# Editing a minibinder against a small CPxCG-related zinc finger protein

Target, a small CPxCG-related zinc finger protein from Halobacteria: MSDAGPTFECARCGATFDTGTSHTELVRRDFVDRPRPSKIERLCPDCWRAYVDDFLDRDFEAELAAYEAEPEA

Starting binder: GLSLKRVEEVIAEIRRRADDPSYEVYAFPDERGDFWIVAYNPNTDRAISAVFPNGEPDPDGVPIFVLSEDEYSRRVIRYLMRLVRRYLRRLR

Predicted structure:
Amino acid sequence: MSDAGPTFECARCGATFDTGTSHTELVRRDFVDRPRPSKIERLCPDCWRAYVDDFLDRDFEAELAAYEAEPEA
Amino acid sequence: GLSLKRVEEVIAEIRRRADDPSYEVYAFPDERGDFWIVAYNPNTDRAISAVFPNGEPDPDGVPIFVLSEDEYSRRVIRYLMRLVRRYLRRLR
């Protein structure tokens, strides 16, 4: 029972977080030939970062850091 | 390859989740070849995004990222909007 209000479980690591904790919703939907109802999975910040790197097959954190180091054009 | 119909289906899902006509939606390839869909709300600085790696349709469906107000999400939004601006300049 939550004393601080609603919670979510991270779909990747299984830990429980308050919904006030920063998180990203991952909505999965099959749009190819057989549309299905949306499945909503919530990821805590660490798992969201790991998911993006794996999904895009790139070091996304390094790309963000490189962008932030560039002067504005 | 990735069809216009597929892109439009994902945009429609993003618009349903946004439920706010202020979102501006952009669909574009980046320089690495990934195809992005970015919905950005200039009134709230929030965004909803999807991406097709290598511009290929995803047979298991495409994840839609609802970006929040946390610092990591804000960094991601700033990066995506730079990609949007870069793409728009190429169209001119």
């Amino acid at each position: 029972m939550s004393d601080a209000g609603p919670t979510f479980e991270c779909a990747r690591c299984g830990a429980t977080f308050d919904t006030g904790t920063s998180h990203t919703e991952l909505v999965r939907r099959d749009f190819v030939d057989r549309p299905r109802p949306s499945k909503i999975e919530r990821l805590c910040p660490d798992c969201w970062r790991a998911y993006v790197d794996d999904f895009l097959d790139r070091d996304f954190e390094a790309e963000l850091a490189a962008y932030e180091a560039e002067p504005e054009a | 390859g990735l069809s216009l119909k597929r892109v439009e289906e994902v945009i429609a899902e993003i618009r349903r989740r946004a439920d706010d006509p202020s979102y501006e939606v952009y669909a574009f390839p980046d320089e690495r070849g990934d195809f992005w869909i970015v919905a950005y709300n200039p009134n709230t600085d929030r965004a909803i995004s999807a991406v097709f790696p290598n511009g290929e349709p995803d047979p298991d469906g495409v994840p839609i990222f609802v970006l929040s107000e946390d610092e990591y999400s804000r960094r991601v939004i700033r990066y995506l909007m730079r990609l949007v601006r870069r793409y728009l300049r190429r169209l001119r």

All structures and binding outcomes here are computational predictions, and none has been measured.

## 1. R78F

What happens when R78F puts an aromatic ring in the binder's second helix?

Result: The modelled interface is essentially unchanged. The arginine only grazes target Y67 and E68, and the phenylalanine only grazes Y67. This position seems too peripheral for a ring to bury much surface, and the starting design remains the incumbent.

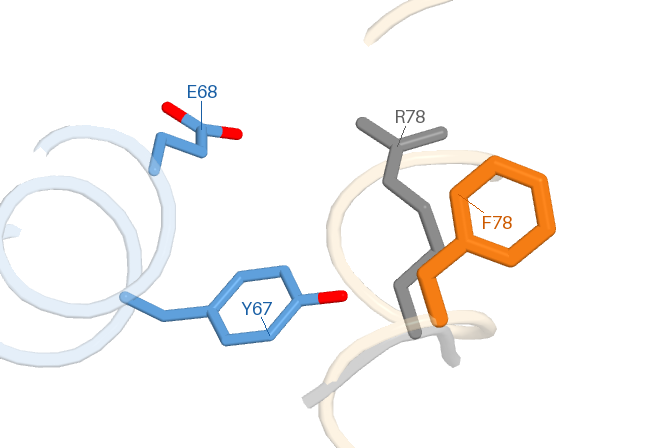
R78F near target Y67 and E68, with the old side chain gray, the new one orange and target residues blue. Dashes in these pictures mark polar contacts in a single prediction; the text follows the consensus of the predictions, so the two can differ.

## 2. R17S

How does R17S, which shortens a side chain in the binder's first helix, affect the complex?

Result: Predicted affinity stays about level. The arginine lies against target V27 and I40, whereas serine makes no consistent contact. That packing appears dispensable, but removing it brings no advantage, so the incumbent stays.

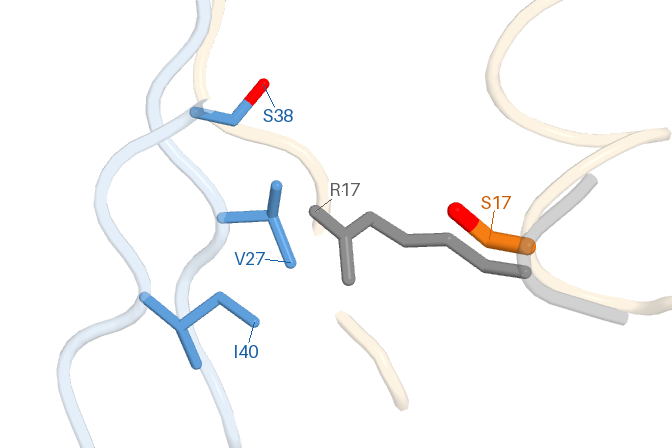
R17S with target V27, S38 and I40.

## 3. V76L

What does one extra carbon, from V76L, do in the binder's second helix?

Result: The edit is predicted to stabilize the complex. Valine contacts target F60, while leucine reaches both F60 and W48. The longer nonpolar side chain probably fills the space beside these aromatic rings more completely. This candidate becomes the incumbent.

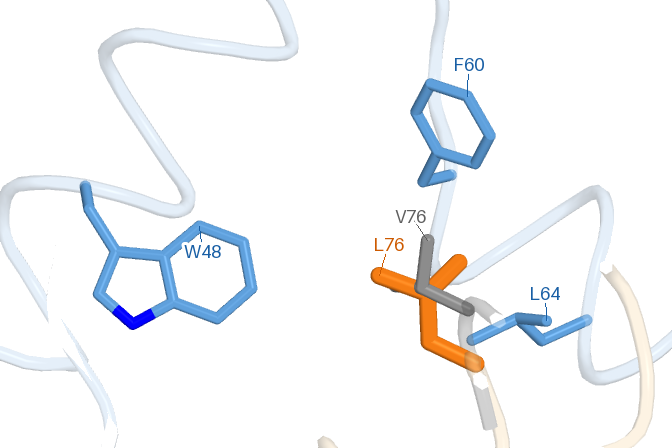
V76L with target W48, F60 and L64.

## 4. R6Q/S68G

How does the binder fare with R6Q in its first helix and S68G in the loop after its fourth strand?

Result: The modelled interaction is about as strong as before. Binder position 6 trades a glancing touch on target V32 for packing against F31. S68 hydrogen-bonds to the backbone of target G20, whereas glycine bonds through its own backbone to target T24. Binder E69 and D70 also gain backbone hydrogen bonds to target S22. The rearrangement yields no net benefit, and neither edit is kept.

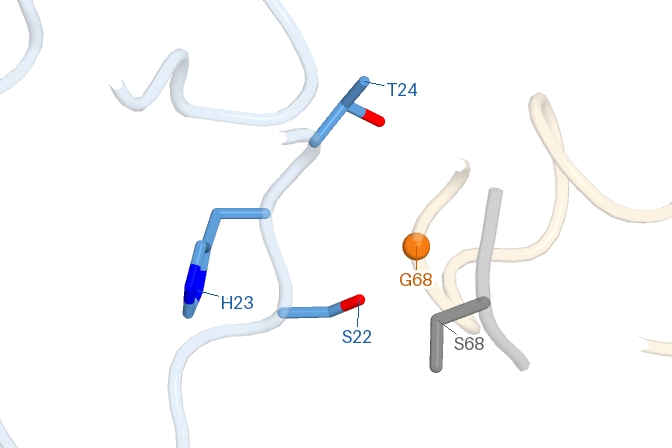
S68G with target S22, H23 and T24, the old binder overlaid on the new pose.

## 5. D58P/V66I

What follows from D58P in a binder loop together with V66I in the fourth strand?

Result: No real change in affinity is expected. Proline rests against target F55, which the aspartate only brushes. V66 skims target H23, and isoleucine lies against target E25. These small gains in packing apparently count for little, and the incumbent stands.

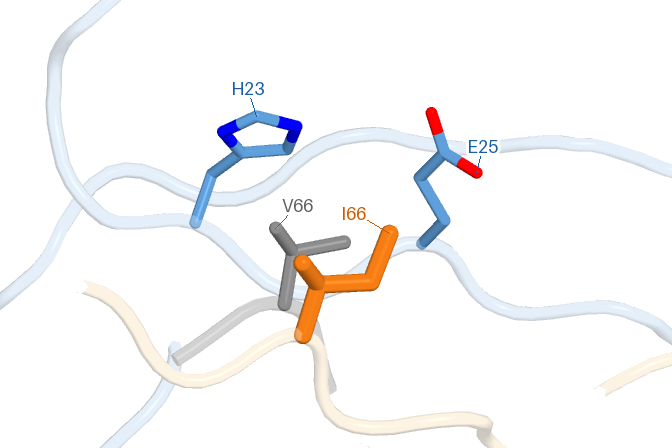
V66I with target H23 and E25.

## 6. E9K/V51I

What is the effect of reversing a charge in the binder's first helix with E9K while enlarging a third-strand residue with V51I?

Result: The modelled interface deteriorates. Neither residue at binder position 9 holds a lasting contact. V51 sits against target F55 and L56, but isoleucine meets Y51 and F55 as the binder settles into a different position. Salt bridges from binder R17 to target E25 and from binder D30 to target R58 disappear. The extra bulk may disturb a snug fit, although the two edits cannot be separated. Both are dropped.

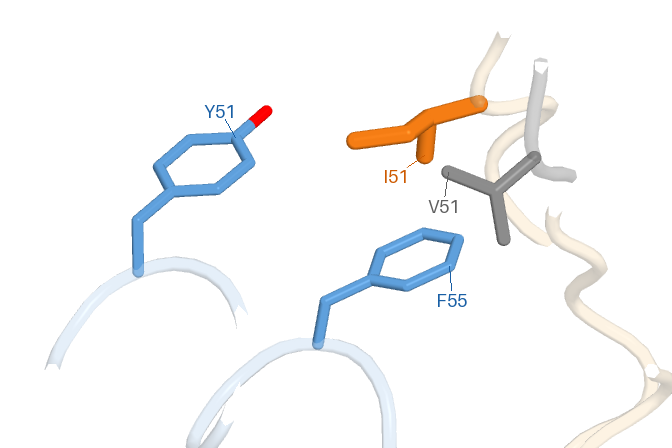
V51I with target Y51 and F55, the old binder overlaid on the new pose.

## 7. G61R/Y72N

How does the complex respond to G61R in a binder loop and Y72N in the second helix?

Result: The pair is expected to reduce affinity. Where glycine makes only slight contact, arginine lies along target L26 and R28 and forms a salt bridge with E41, but it also brings positive charge near R28. Binder Y72 contacts target W48, R49 and L64, while asparagine keeps only R49, adding a hydrogen bond to it. Lost aromatic packing, charge repulsion or both could be responsible. The incumbent is retained.

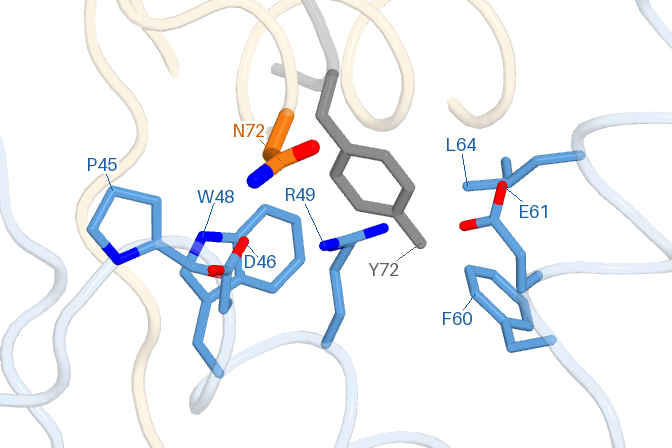
Y72N with target P45, D46, W48, R49, F60, E61 and L64.

## 8. E9N/Y72V

What comes of E9N in the binder's first helix combined with Y72V in its second?

Result: The candidate is predicted to destabilize the complex severely. The binder cannot be placed with any certainty, so its new contacts are unknown. Binder E9 has no persistent partner in the incumbent, whereas Y72 lies against target W48, R49 and L64. Valine may be too short to replace that ring, though E9N could contribute. Neither edit goes forward.

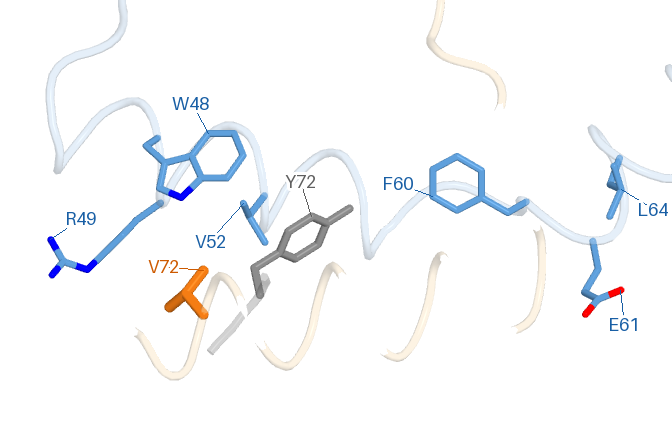
Y72V with target W48, R49, V52, F60, E61 and L64.

## 9. R6Q

What does R6Q do on its own in the binder's first helix?

Result: The modelled interface holds steady. The arginine's faint contact with target V32 goes, and glutamine finds no regular partner. A new hydrogen bond from binder E13 to target S38 makes no evident difference. The incumbent is unchanged.

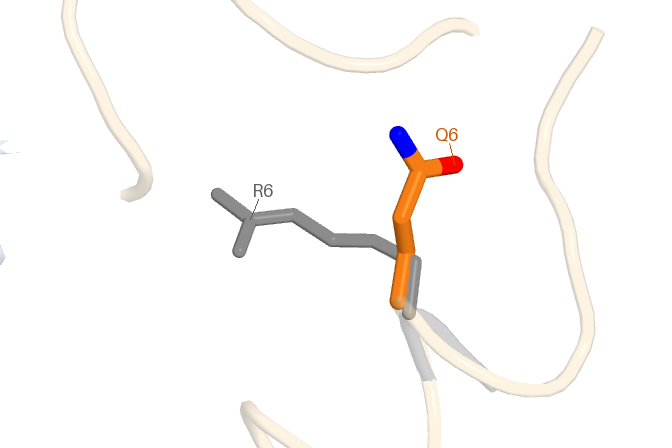
R6Q with the old binder overlaid on the new pose and no target residue near enough to draw.

## 10. R75A

What happens when R75A trims a side chain in the binder's second helix to a methyl group?

Result: The modelled interaction gets weaker. The arginine forms salt bridges with target E61 and E68 and lies against L64 and E68. Alanine retains only a light touch on L64. A long, positive side chain likely suits this spot because it serves both the acidic residues and the leucine between them. R75 stays.

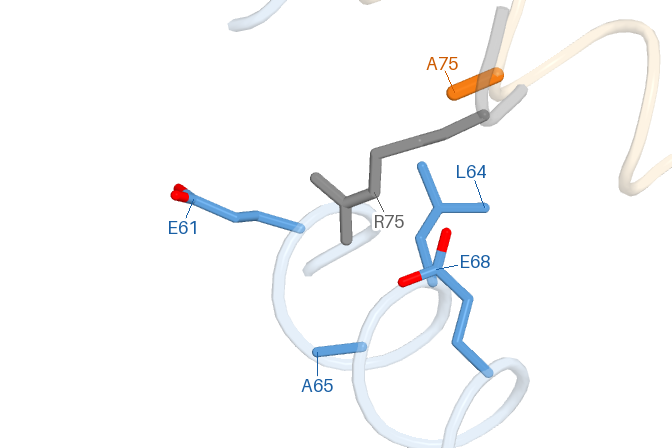
R75A with target E61, L64, A65 and E68.

## 11. G61P

Does it matter if G61P stiffens the binder loop leading into the fourth strand?

Result: Predicted stability is much the same. Glycine merely skirts target V27, R28 and R29, while proline nestles against L26 and R28. Binder D58 also gains a salt bridge with target R29. The added contacts do not explain the flat outcome, and the edit is set aside.

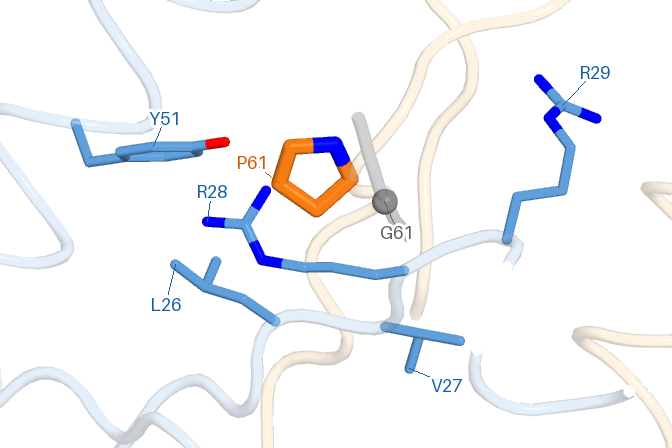
G61P with target L26, V27, R28, R29 and Y51.

## 12. Y72F

What does Y72F change by removing a hydroxyl group from the binder's second helix?

Result: The edit is expected to enhance affinity. Phenylalanine keeps the tyrosine's contacts with target W48, R49 and L64 and adds V52 and F60. Binder L76 gives up its contact with target W48, while binder S73 gains a hydrogen bond to it. Without the polar hydroxyl, the ring probably sits better in this largely hydrophobic pocket, which also fits the setbacks in candidates carrying the smaller asparagine or valine. The new incumbent has both L76 and F72.

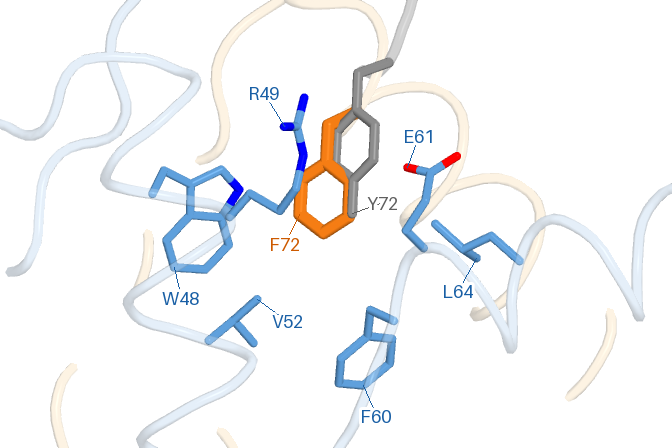
Y72F with target W48, R49, V52, F60, E61 and L64.

## 13. P53S/R82F

How do P53S in a binder loop and R82F in the second helix play out together?

Result: This combination is predicted to destabilize the complex. Proline contacts target F55 and L56, but serine keeps only F55. Phenylalanine preserves the arginine's contact with target Y67 and loses the one with target E72. The salt bridge between binder R86 and target E70 also goes. Thinner nonpolar packing or less positive charge beside the target's acidic tail could explain the decline. Both edits are discarded.

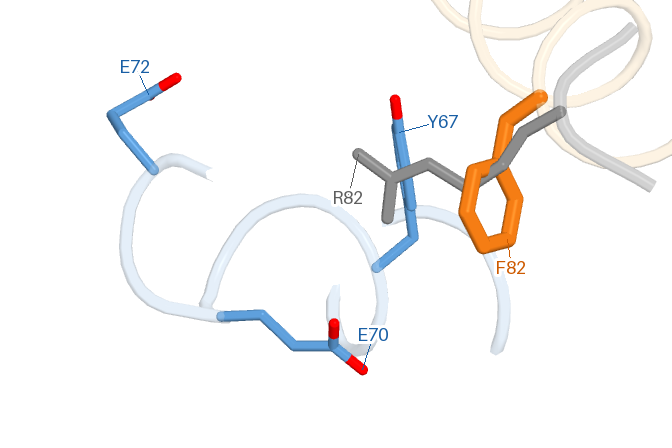
R82F with target Y67, E70 and E72.

## 14. S68G/E69D

What if S68G is paired with E69D in the loop after the binder's fourth strand?

Result: The modelled interface improves. Serine rests against target S22 and H23, whereas glycine makes backbone hydrogen bonds with H23 and T24. Glutamate hardly reaches target S22, but aspartate hydrogen-bonds to it through both backbone and side chain, as binder D70 now does too. A flexible glycine and a shorter acid may let the loop follow the target chain more closely. S68G made no difference alongside R6Q on an earlier incumbent, and E69D is not tested alone, so the credit goes to the pair. Both join the incumbent.

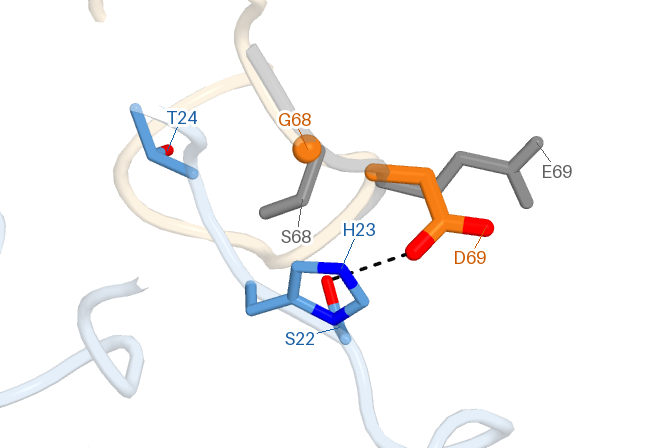
S68G/E69D with target S22, H23 and T24.

## 15. L76N

How does L76N, a polar swap of similar size, fare in the binder's second helix?

Result: The modelled interaction gets much weaker. Leucine contacts target F60, while asparagine touches W48, F60 and L64. However, binder F72 loses its hold on target V52 and F60, and binder F65 loses target F55. Burying an amide among nonpolar groups is probably costly and may unsettle the surrounding packing, so more neighbours need not mean a better fit. The incumbent keeps L76.

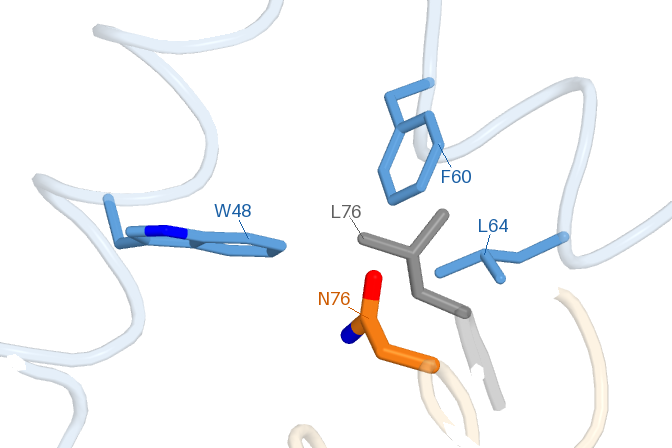
L76N with target W48, F60 and L64.

## 16. E13D

What results from shortening an acidic side chain in the binder's first helix with E13D?

Result: Expected affinity hardly moves. Glutamate is only marginally in contact with target R29, while aspartate lies against it and forms a salt bridge. An ion pair at the edge of an interface may gain little over contact with water. The edit is not adopted.

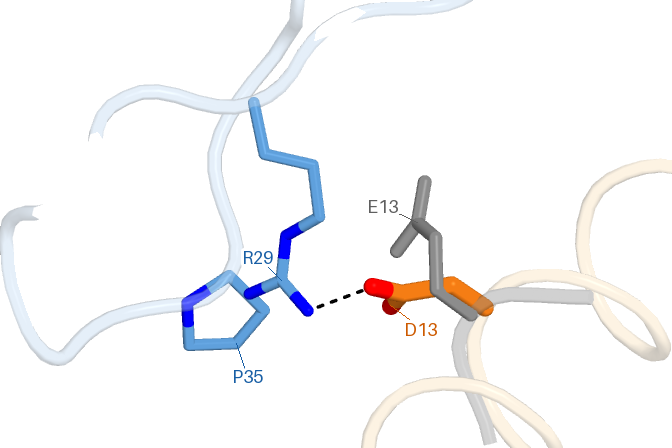
E13D with target R29 and P35.

## 17. R6Q

How does R6Q in the binder's first helix behave on the current incumbent?

Result: The edit is predicted to leave stability about where it is. Neither arginine nor glutamine maintains contact with the target, which suggests that this position contributes little. The incumbent remains in place.

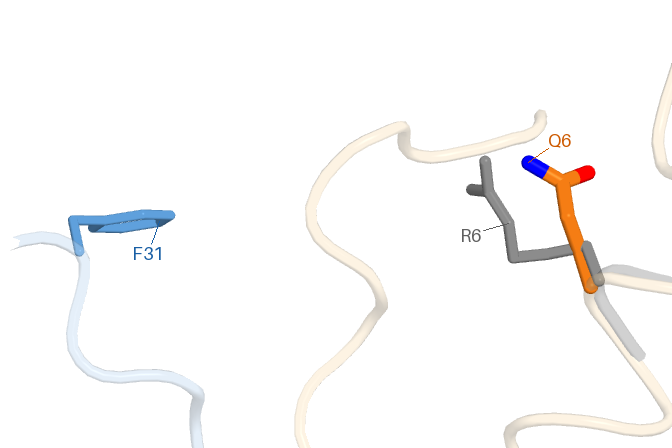
R6Q with target F31.

## What the predictions favor

The best design is candidate 14, carrying S68G/E69D/Y72F/V76L. Its modelled interface is confidently predicted and greatly improved over the start.

Final binder: GLSLKRVEEVIAEIRRRADDPSYEVYAFPDERGDFWIVAYNPNTDRAISAVFPNGEPDPDGVPIFVLGDDEFSRRLIRYLMRLVRRYLRRLR

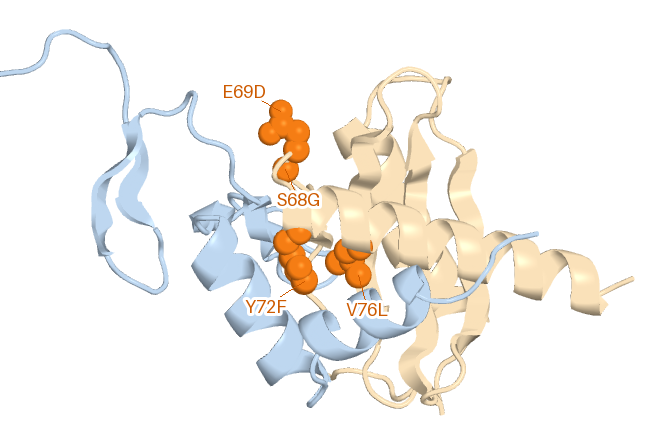
The final complex, with the target pale blue, the binder pale orange and side chains that differ from the start as orange spheres.

The predictions favor hydrophobic side chains against the target's helical surface around W48, V52, F60 and L64. Of the residues tried, phenylalanine does best at binder position 72 and leucine at 76. Binder W36, V51, P53 and F65 extend this nonpolar packing across target F55 and L56, though none is tested alone.

Around that core, the models favor arginine at binder position 75, facing target E61 and E68, while binder R82 and R86 pair with target E70. Binder I64 and V66 form backbone hydrogen bonds with target V27 and E25. Glycine at binder position 68, together with aspartate at 69, carries the hydrogen bonding onward to target S22, H23 and T24.

The clearest things to avoid are a polar residue at binder position 76 and truncation of R75. Small residues at 72 also look unfavorable, as do E9K/V51I and P53S/R82F, although that evidence comes from paired edits. The single edits at binder positions 6, 13, 17 and 78, and proline at 61, make little predicted difference, even when they add contacts.